Client: The target is the flagellar protein FlgN from Gammaproteobacteria. How does a nanobody grip a helical surface where charged, water-loving side chains surround a small hydrophobic patch?

The target sequence: MTTASNTQQQELSQLLQAEVDCVNSLLESLQQEYEALAEQHADALEYVVRCKQEKIQQLEKITQQRERLLDSLPHVSVTMDQENNKYYVFHDDKKSTDLWDELVAVAEKCRDKNRVNGSIVETASRQSQHALDILRGILPNSSSAVGLYDNSGHTKAFNNKHSLVHV

The starting nanobody: QVQLVESGGRLVQTGGSLRLSCAASGDTSSIKDMGWFRQAPGKEREFVAAIDVKDGSKYYADSVAGRFTISRDNAKNTVALQMNSLKPEDTAIYYCAAIVKRSRRSLKFYWGQGTQVTVSS

This is the structural model for those sequences.
Amino acid sequence: MTTASNTQQQELSQLLQAEVDCVNSLLESLQQEYEALAEQHADALEYVVRCKQEKIQQLEKITQQRERLLDSLPHVSVTMDQENNKYYVFHDDKKSTDLWDELVAVAEKCRDKNRVNGSIVETASRQSQHALDILRGILPNSSSAVGLYDNSGHTKAFNNKHSLVHV
Amino acid sequence: QVQLVESGGRLVQTGGSLRLSCAASGDTSSIKDMGWFRQAPGKEREFVAAIDVKDGSKYYADSVAGRFTISRDNAKNTVALQMNSLKPEDTAIYYCAAIVKRSRRSLKFYWGQGTQVTVSS
């Protein structure tokens, strides 16, 4: 199950490229949100938040498509590194490997910028948390657990699957 | 420099419909989005709707989603706002906006003079 056709590899790389493009657009919106906060322009902020919401919705759709595709492909396996972090291996598929690495890097930038923006101003907590949920699905074991708990070490009353600190 | 001319504001009854139009002229090649903002008396100007001039993506404030529709005539740098199921809370001066990226982080807004929409009971 480690060999894929050129058509399968092209399908995956095209979808990953679309996902990378969408996450870069989200990053741009987050950068504009930061600038609107610095200039204290409330109407500009409302506009940027709506643009950001649209990009989040687009990303959710692409991410779901990518997850289904990864589950169906014979050359993709999930493995663990020495720190028990989960990662994908794309056997004999260098283009998809490079795109996945780029996707992870840009998604981490989005998470970091969203956290900075959230700490500056109270955000609509649902939209900020939704962005973190999507990015958590991309970033294995990175900052998701930290974002789910209060930075003071506060544990939630529920098990940790629903214990969230809003940004 | 971008110049914006709105039209279409008038008095309508609650539950009625109204269509606003806006034409952009001048240096329009750098416009990212065109849209509508509104300002009720004594309130801050607020976002209503926008459309991306390249890909046609549409954005709406929660207060108008499902009732208002933004559209664009791609040949003329003209945007329209179709407003349905109007409520007295929609009463405001409606401003057309052209939104230009100054940089990847910064936006520049150009504004029209506004058109009055009044919704009576």
């Amino acid at each position: 199950m480690t060999t894929a056709s050129n058509t399968q590899q092209q399908e995956l790389s095209q979808l990953l490229q679309a996902e990378v493009d969408c996450v870069n657009s989200l990053l741009e919106s987050l950068q504009q949100e930061y600038e609107a906060l610095a200039e204290q322009h409330a109407d500009a902020l409302e506009y940027v938040v709506r643009c950001k919401q649209e990009k989040i919705q687009q990303l959710e759709k692409i991410t779901q498509q990518r997850e289904r595709l990864l589950d169906s492909l014979p050359h993709v396996s999930v493995t663990m590194d020495q720190e028990n972090n989960k990662y994908y291996v794309f056997h004999d598929d260098k283009k998809s490997t490079d795109l996945w690495d780029e996707l992870v890097a840009v998604a981490e930038k989005c998470r970091d910028k969203n956290r900075v923006n959230g700490s500056i101003v109270e955000t609509a907590s649902r939209q900020s948390q939704h962005a973190l949920d999507i990015l958590r699905g991309i970033l294995p074991n990175s900052s998701s657990a930290v974002g789910l708990y209060d930075n003071s070490g506060h544990t939630k009353a529920f098990n940790n699957k629903h214990s969230l600190v809003h940004v | 420099q971008v110049q914006l001319v709105e039209s279409g504001g008038r008095l309508v009854q609650t539950g009625g419909s109204l269509r606003l139009s806006c034409a952009a002229s001048g240096d329009t090649s750098s416009i990212k989005d065109m849209g509508w903002f509104r300002q009720a008396p004594g309130k801050e100007r607020e976002f209503v709707a926008a459309i991306d001039v390249k890909d046609g993506s549409k954005y709406y404030a929660d207060s108008v989603a499902g009732r208002f529709t933004i559209s664009r005539d791609n040949a003329k740098n003209t945007v329209a706002l179709q407003m349905n199921s109007l409520k007295p809370e929609d009463t405001a001066i409606y401003y057309c906006a052209a939104i230009v990226k100054r940089s990847r982080r910064s936006l520049k807004f150009y504004w029209g003079q506004g058109t009055q929409v009044t919704v009576s009971s």

Consultant: It has to cover the patch while accommodating the charges. All structures and outcomes here are computed rather than measured. With each chain numbered sequentially, the nanobody initially surrounds target Tyr47 and forms salt bridges to target Glu28, Asp43 and Arg50.

Client: What does changing the nanobody's alanine 50 to leucine do?

Consultant: Predicted binding is much weaker. Ala50 in CDR2 rests against target Tyr47, and the variant has no reliable pose. There may be room for little more than a methyl group.

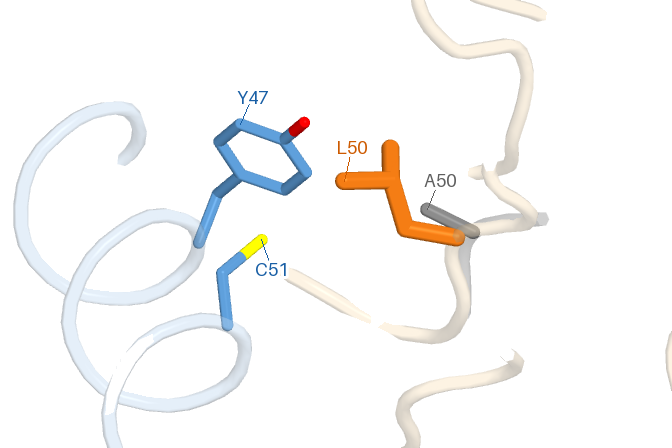
Alanine 50 to leucine, overlaid on the earlier pose, with the old side chain gray, the new orange, and target Tyr47 and Cys51 blue. The close-ups each come from a single predicted structure, whose polar contacts are dashed; the description keeps to bonds found in a majority of the models.

Client: And leucine 107 to valine?

Consultant: This is predicted to be strongly deleterious. Leu107 in CDR3 lies against target Gln32 and Tyr47. Shorter valine may fail to span them, though its placement is uncertain.

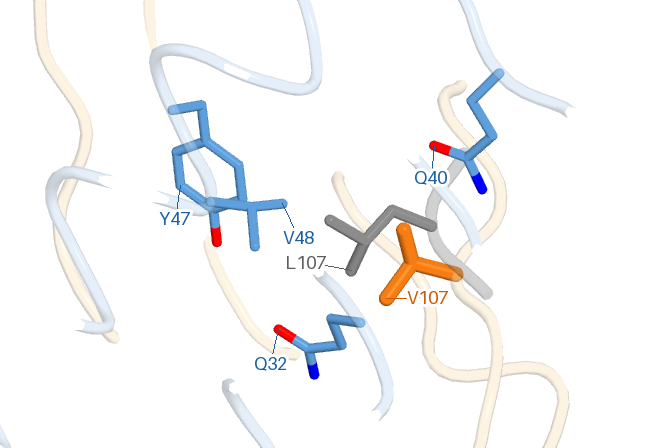
Leucine 107 to valine, with target Gln32, Tyr47 and Val48.

Client: What about serine 29 to proline, arginine 104 to proline and arginine 105 to alanine?

Consultant: Predicted binding is far weaker, without a dependable pose. Ser29 has no lasting contact, Arg104 grazes target Glu28, Gln31 and Gln32, and Arg105 sits near target Lys113. Prolines could distort the loops, but no replacement is isolated.

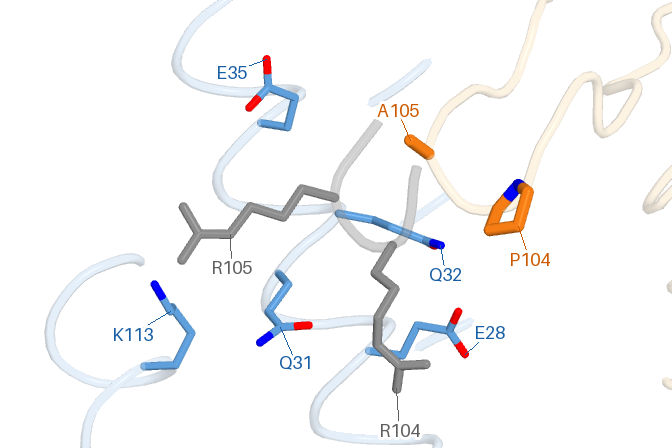
Arginine 104 to proline and arginine 105 to alanine, overlaid on the earlier pose near target Glu28, Gln32 and Lys113.

Client: Threonine 28 to isoleucine, lysine 54 to arginine and arginine 105 to alanine?

Consultant: Predicted binding is stronger, making this the best design so far. Nanobody positions 28 and 54 have no stable contact before or after. Ala105 brushes target Gln31, Gln32 and Glu35, and the positive charge near target Lys113 is gone. Reduced repulsion is plausible, though all three replacements share the credit and carry forward.

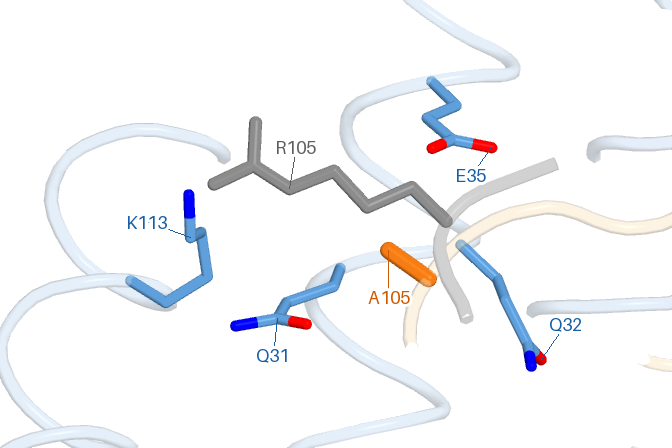
Arginine 105 to alanine, with target Gln31, Gln32, Glu35 and Lys113.

Client: On that design, lysine 32 to methionine?

Consultant: The replacement is predicted to be deleterious. Lys32 in CDR1 hydrogen-bonds to target Tyr47, whereas methionine, lacking the amino group, only skims it. Nanobody Leu107 also loses its packing against that ring.

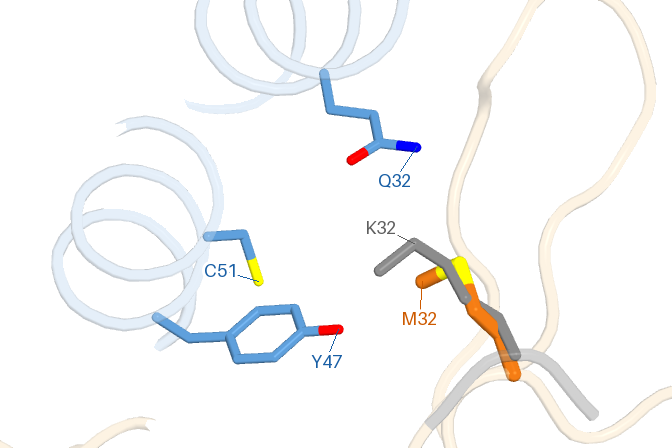
Lysine 32 to methionine, with target Gln32, Tyr47 and Cys51.

Client: How does leucine 107 to tryptophan fare?

Consultant: Predicted binding is much weaker, and no convincing pose emerges. The bulky indole may not fit where leucine meets target Gln32 and Tyr47. Taken with valine, this suggests that shape matters beyond hydrophobicity.

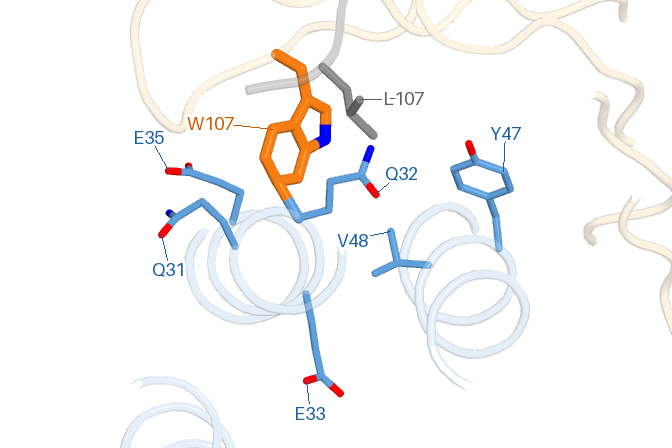
Leucine 107 to tryptophan, with target Gln32, Glu35 and Tyr47.

Client: Tyrosine 59 to arginine, lysine 101 to glycine and leucine 107 to glycine?

Consultant: Together they are predicted to be strongly deleterious. Tyr59 in CDR2 covers target Arg50, Cys51 and Glu54, while Lys101 pairs with target Glu28. The pose is unresolved, but glycines cannot supply that salt bridge or leucine's packing, and arginine might repel target Arg50.

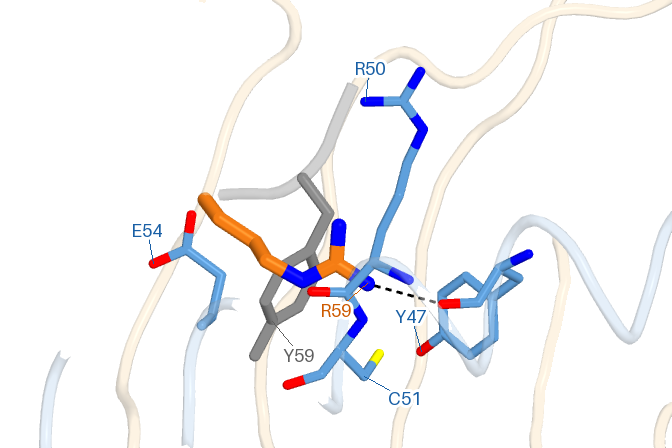
Tyrosine 59 to arginine, with target Arg50, Cys51 and Glu54.

Client: Serine 57 to isoleucine?

Consultant: This is predicted to be beneficial and joins the best design so far. Ser57 in CDR2 hardly reaches target Gln58, whereas isoleucine settles against target Glu54. Even glutamate has methylene groups, which probably offer the larger, nonpolar side chain a surface.

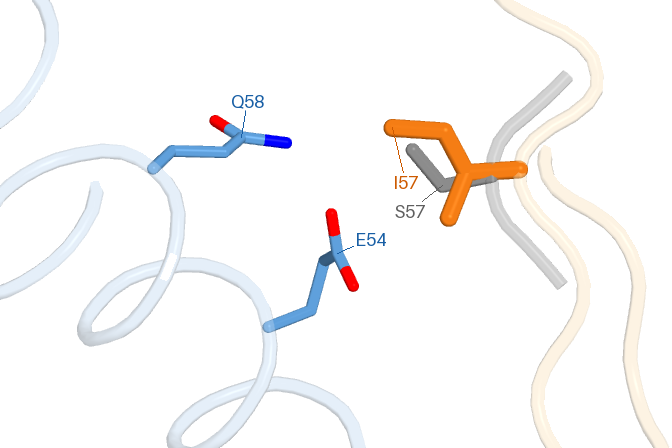
Serine 57 to isoleucine, with target Glu54 and Gln58.

Client: What of lysine 32 to isoleucine, alanine 105 to asparagine and leucine 107 to asparagine?

Consultant: Predicted binding is far weaker, with no trustworthy pose. In the best design so far, Ala105 lies against target Glu28 and makes a backbone hydrogen bond to target Gln32. Asparagine might disturb that fit, while the other replacements remove Lys32's hydrogen-bonding group and Leu107's nonpolar surface beside target Tyr47.

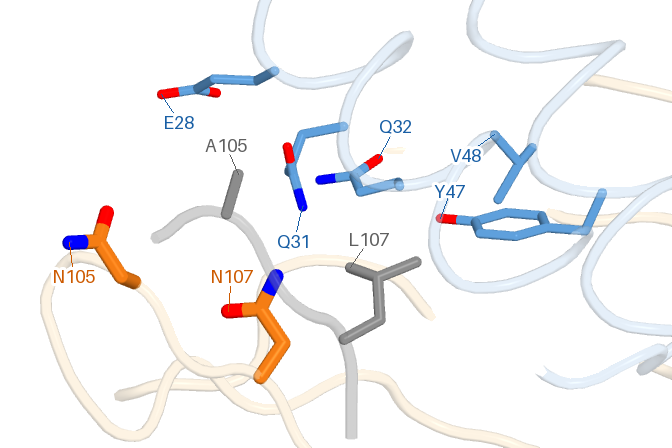
Leucine 107 and alanine 105 to asparagine, overlaid on the earlier pose near target Glu28, Gln32 and Tyr47.

Client: Aspartate 52 to asparagine, tyrosine 59 to leucine, arginine 104 to serine and lysine 108 to isoleucine?

Consultant: Predicted binding is stronger, so all four enter the best design so far. Leu59 keeps the packing against target Arg50 and Cys51, though not Glu54. Position 104 gives up faint contacts with target Gln31 and Glu35, and positions 52 and 108 still lack steady partners. Nanobody Ser106 gains a hydrogen bond to target Glu35, perhaps because CDR3 settles differently, but the contributions cannot be separated.

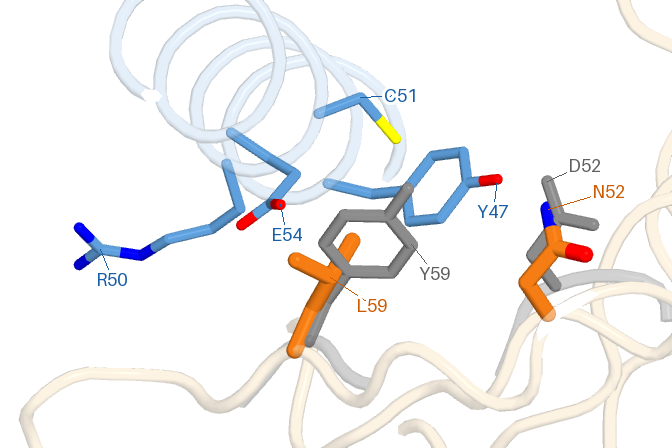
Tyrosine 59 to leucine and aspartate 52 to asparagine, with target Arg50, Cys51 and Glu54.

Client: Leucine 59 to arginine, isoleucine 99 to leucine and alanine 105 to tyrosine?

Consultant: This variant has much weaker predicted binding and cannot be placed reliably. Arginine may bring like charge to target Arg50, leucine may alter Ile99's fit against target Tyr47, and tyrosine may crowd target Glu28 and Gln32.

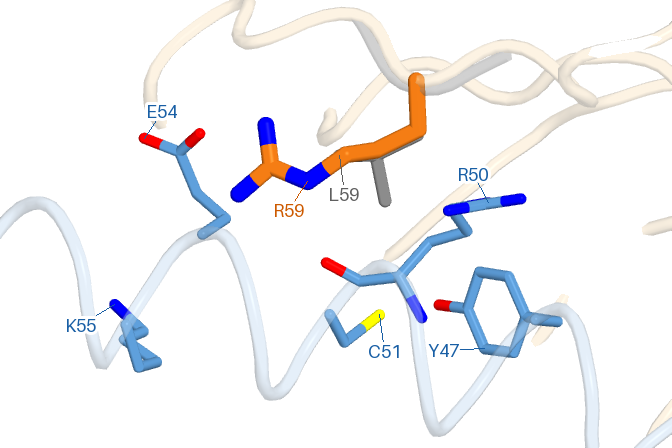
Leucine 59 to arginine, overlaid on the earlier pose near target Arg50, Cys51 and Glu54.

Client: Lysine 101 to threonine, serine 106 to glycine and phenylalanine 109 to isoleucine?

Consultant: The combination is predicted to be deleterious. Lys101's salt bridge to target Glu28 and Ser106's hydrogen bond to target Glu35 dwindle to glancing contacts. Phe109 lies against target Ala44 and Tyr47, while isoleucine only grazes Ala44. Ala105 also loses its backbone bond to target Gln32, suggesting a generally looser CDR3.

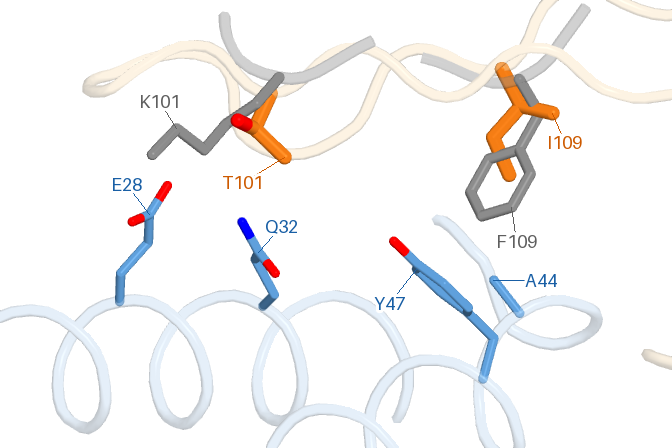
Lysine 101 to threonine and phenylalanine 109 to isoleucine, with target Glu28, Ala44 and Tyr47.

Client: Aspartate 33 to isoleucine?

Consultant: Predicted binding becomes far weaker. Asp33 in CDR1 both presses against target Tyr47 and hydrogen-bonds to it. The variant has no clear pose, but isoleucine's side chain cannot form that bond, a likely cost.

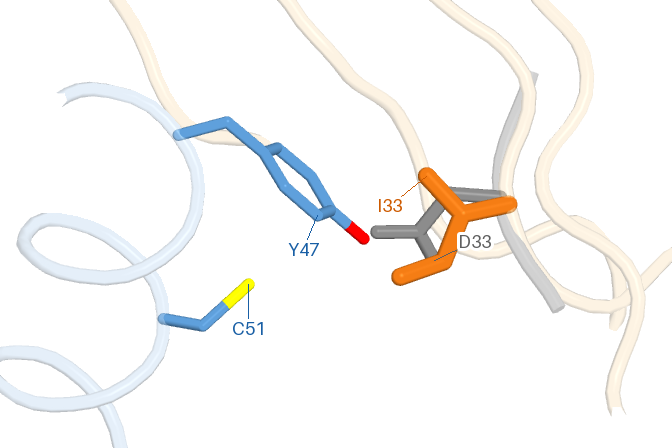
Aspartate 33 to isoleucine, overlaid on the earlier pose near target Tyr47 and Cys51.

Client: And leucine 107 to tyrosine?

Consultant: Predicted binding is weaker. Tyrosine retains the packing against target Gln32 and Tyr47, adding target Val48 and a backbone hydrogen bond to Gln32. However, Ala105 shifts from target Glu28 to Gln31, and Ser106 loses its bond to target Glu35. Accommodating the ring may cost the loop more than it gains.

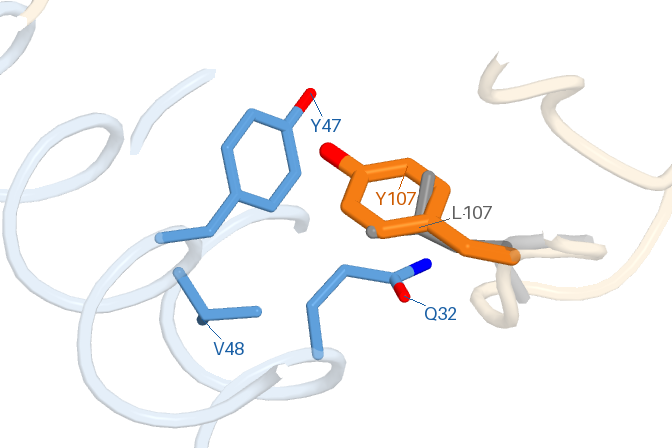
Leucine 107 to tyrosine, with target Gln32, Tyr47 and Val48.

Client: Leucine 59 to lysine, isoleucine 99 to phenylalanine and lysine 101 to isoleucine?

Consultant: These are predicted to be strongly deleterious, leaving the pose uncertain. Possible causes are positive charge beside target Arg50, excess bulk against target Tyr47, and loss of the charge that pairs with target Glu28.

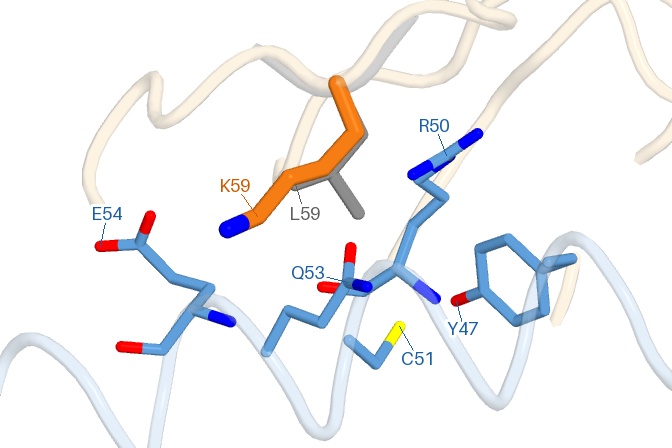
Leucine 59 to lysine, overlaid on the earlier pose near target Arg50, Cys51 and Glu54.

Client: Aspartate 33 to alanine, leucine 59 to serine, serine 106 to aspartate and phenylalanine 109 to tryptophan?

Consultant: Predicted binding is much weaker, with no dependable pose to explain why. Alanine lacks the carboxylate that meets target Tyr47, and serine offers less packing than leucine. Aspartate could repel target Glu35, and tryptophan could crowd target Ala44.

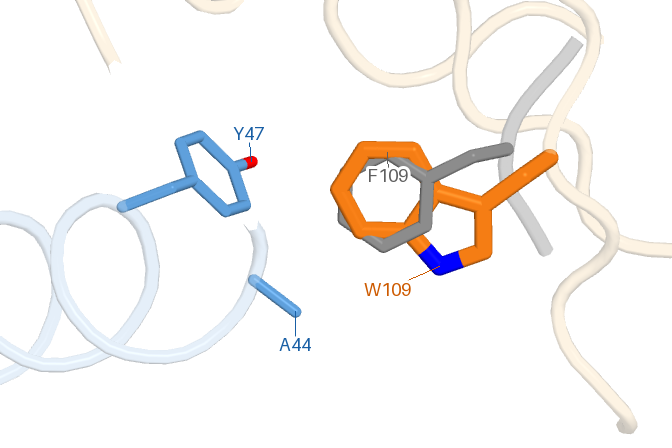
Phenylalanine 109 to tryptophan, with target Ala44 and Tyr47.

Client: Which design is best overall?

Consultant: The nanobody carrying Ile28, Asn52, Arg54, Ile57, Leu59, Ser104, Ala105 and Ile108. Its predicted binding is far stronger than the starting design's, with moderate confidence in the modelled interface.

Its sequence: QVQLVESGGRLVQTGGSLRLSCAASGDISSIKDMGWFRQAPGKEREFVAAINVRDGIKLYADSVAGRFTISRDNAKNTVALQMNSLKPEDTAIYYCAAIVKRSSASLIFYWGQGTQVTVSS

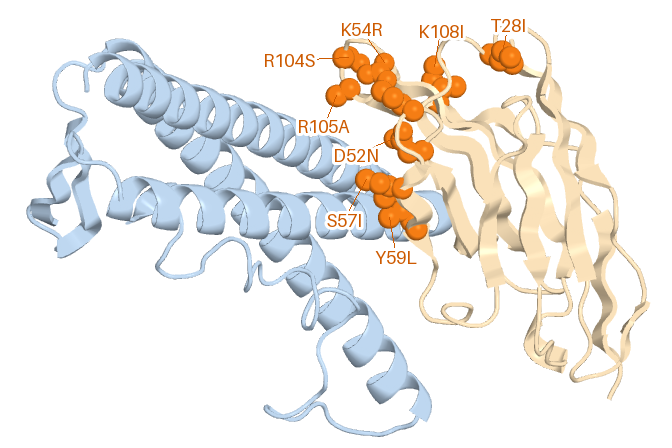
The final complex, with the target pale blue, the nanobody pale orange, and side chains that differ from the start as orange spheres.

Client: So what does this target want from a binder?

Consultant: The predictions favor a close fit around target Tyr47: hydrogen bonds from nanobody Lys32 and Asp33, a small Ala50, and hydrophobic packing from Ile99, Leu107 and Phe109. Nearby, they favor aliphatic Ile57 against target Glu54 and accommodate Leu59 against target Arg50 and Cys51.

Around that core, nanobody Arg45, Asp62 and Lys101 pair with target Asp43, Arg50 and Glu28 respectively, while Ala105 and Ser106 hydrogen-bond to target Gln32 and Glu35.

The predictions argue against nonpolar replacements at nanobody positions 32 and 33, bulk at 50, and smaller or aromatic side chains at 107. More tentatively, since the evidence comes from combined replacements, they favor avoiding positive charge at 59 and 105 and keeping it at 101.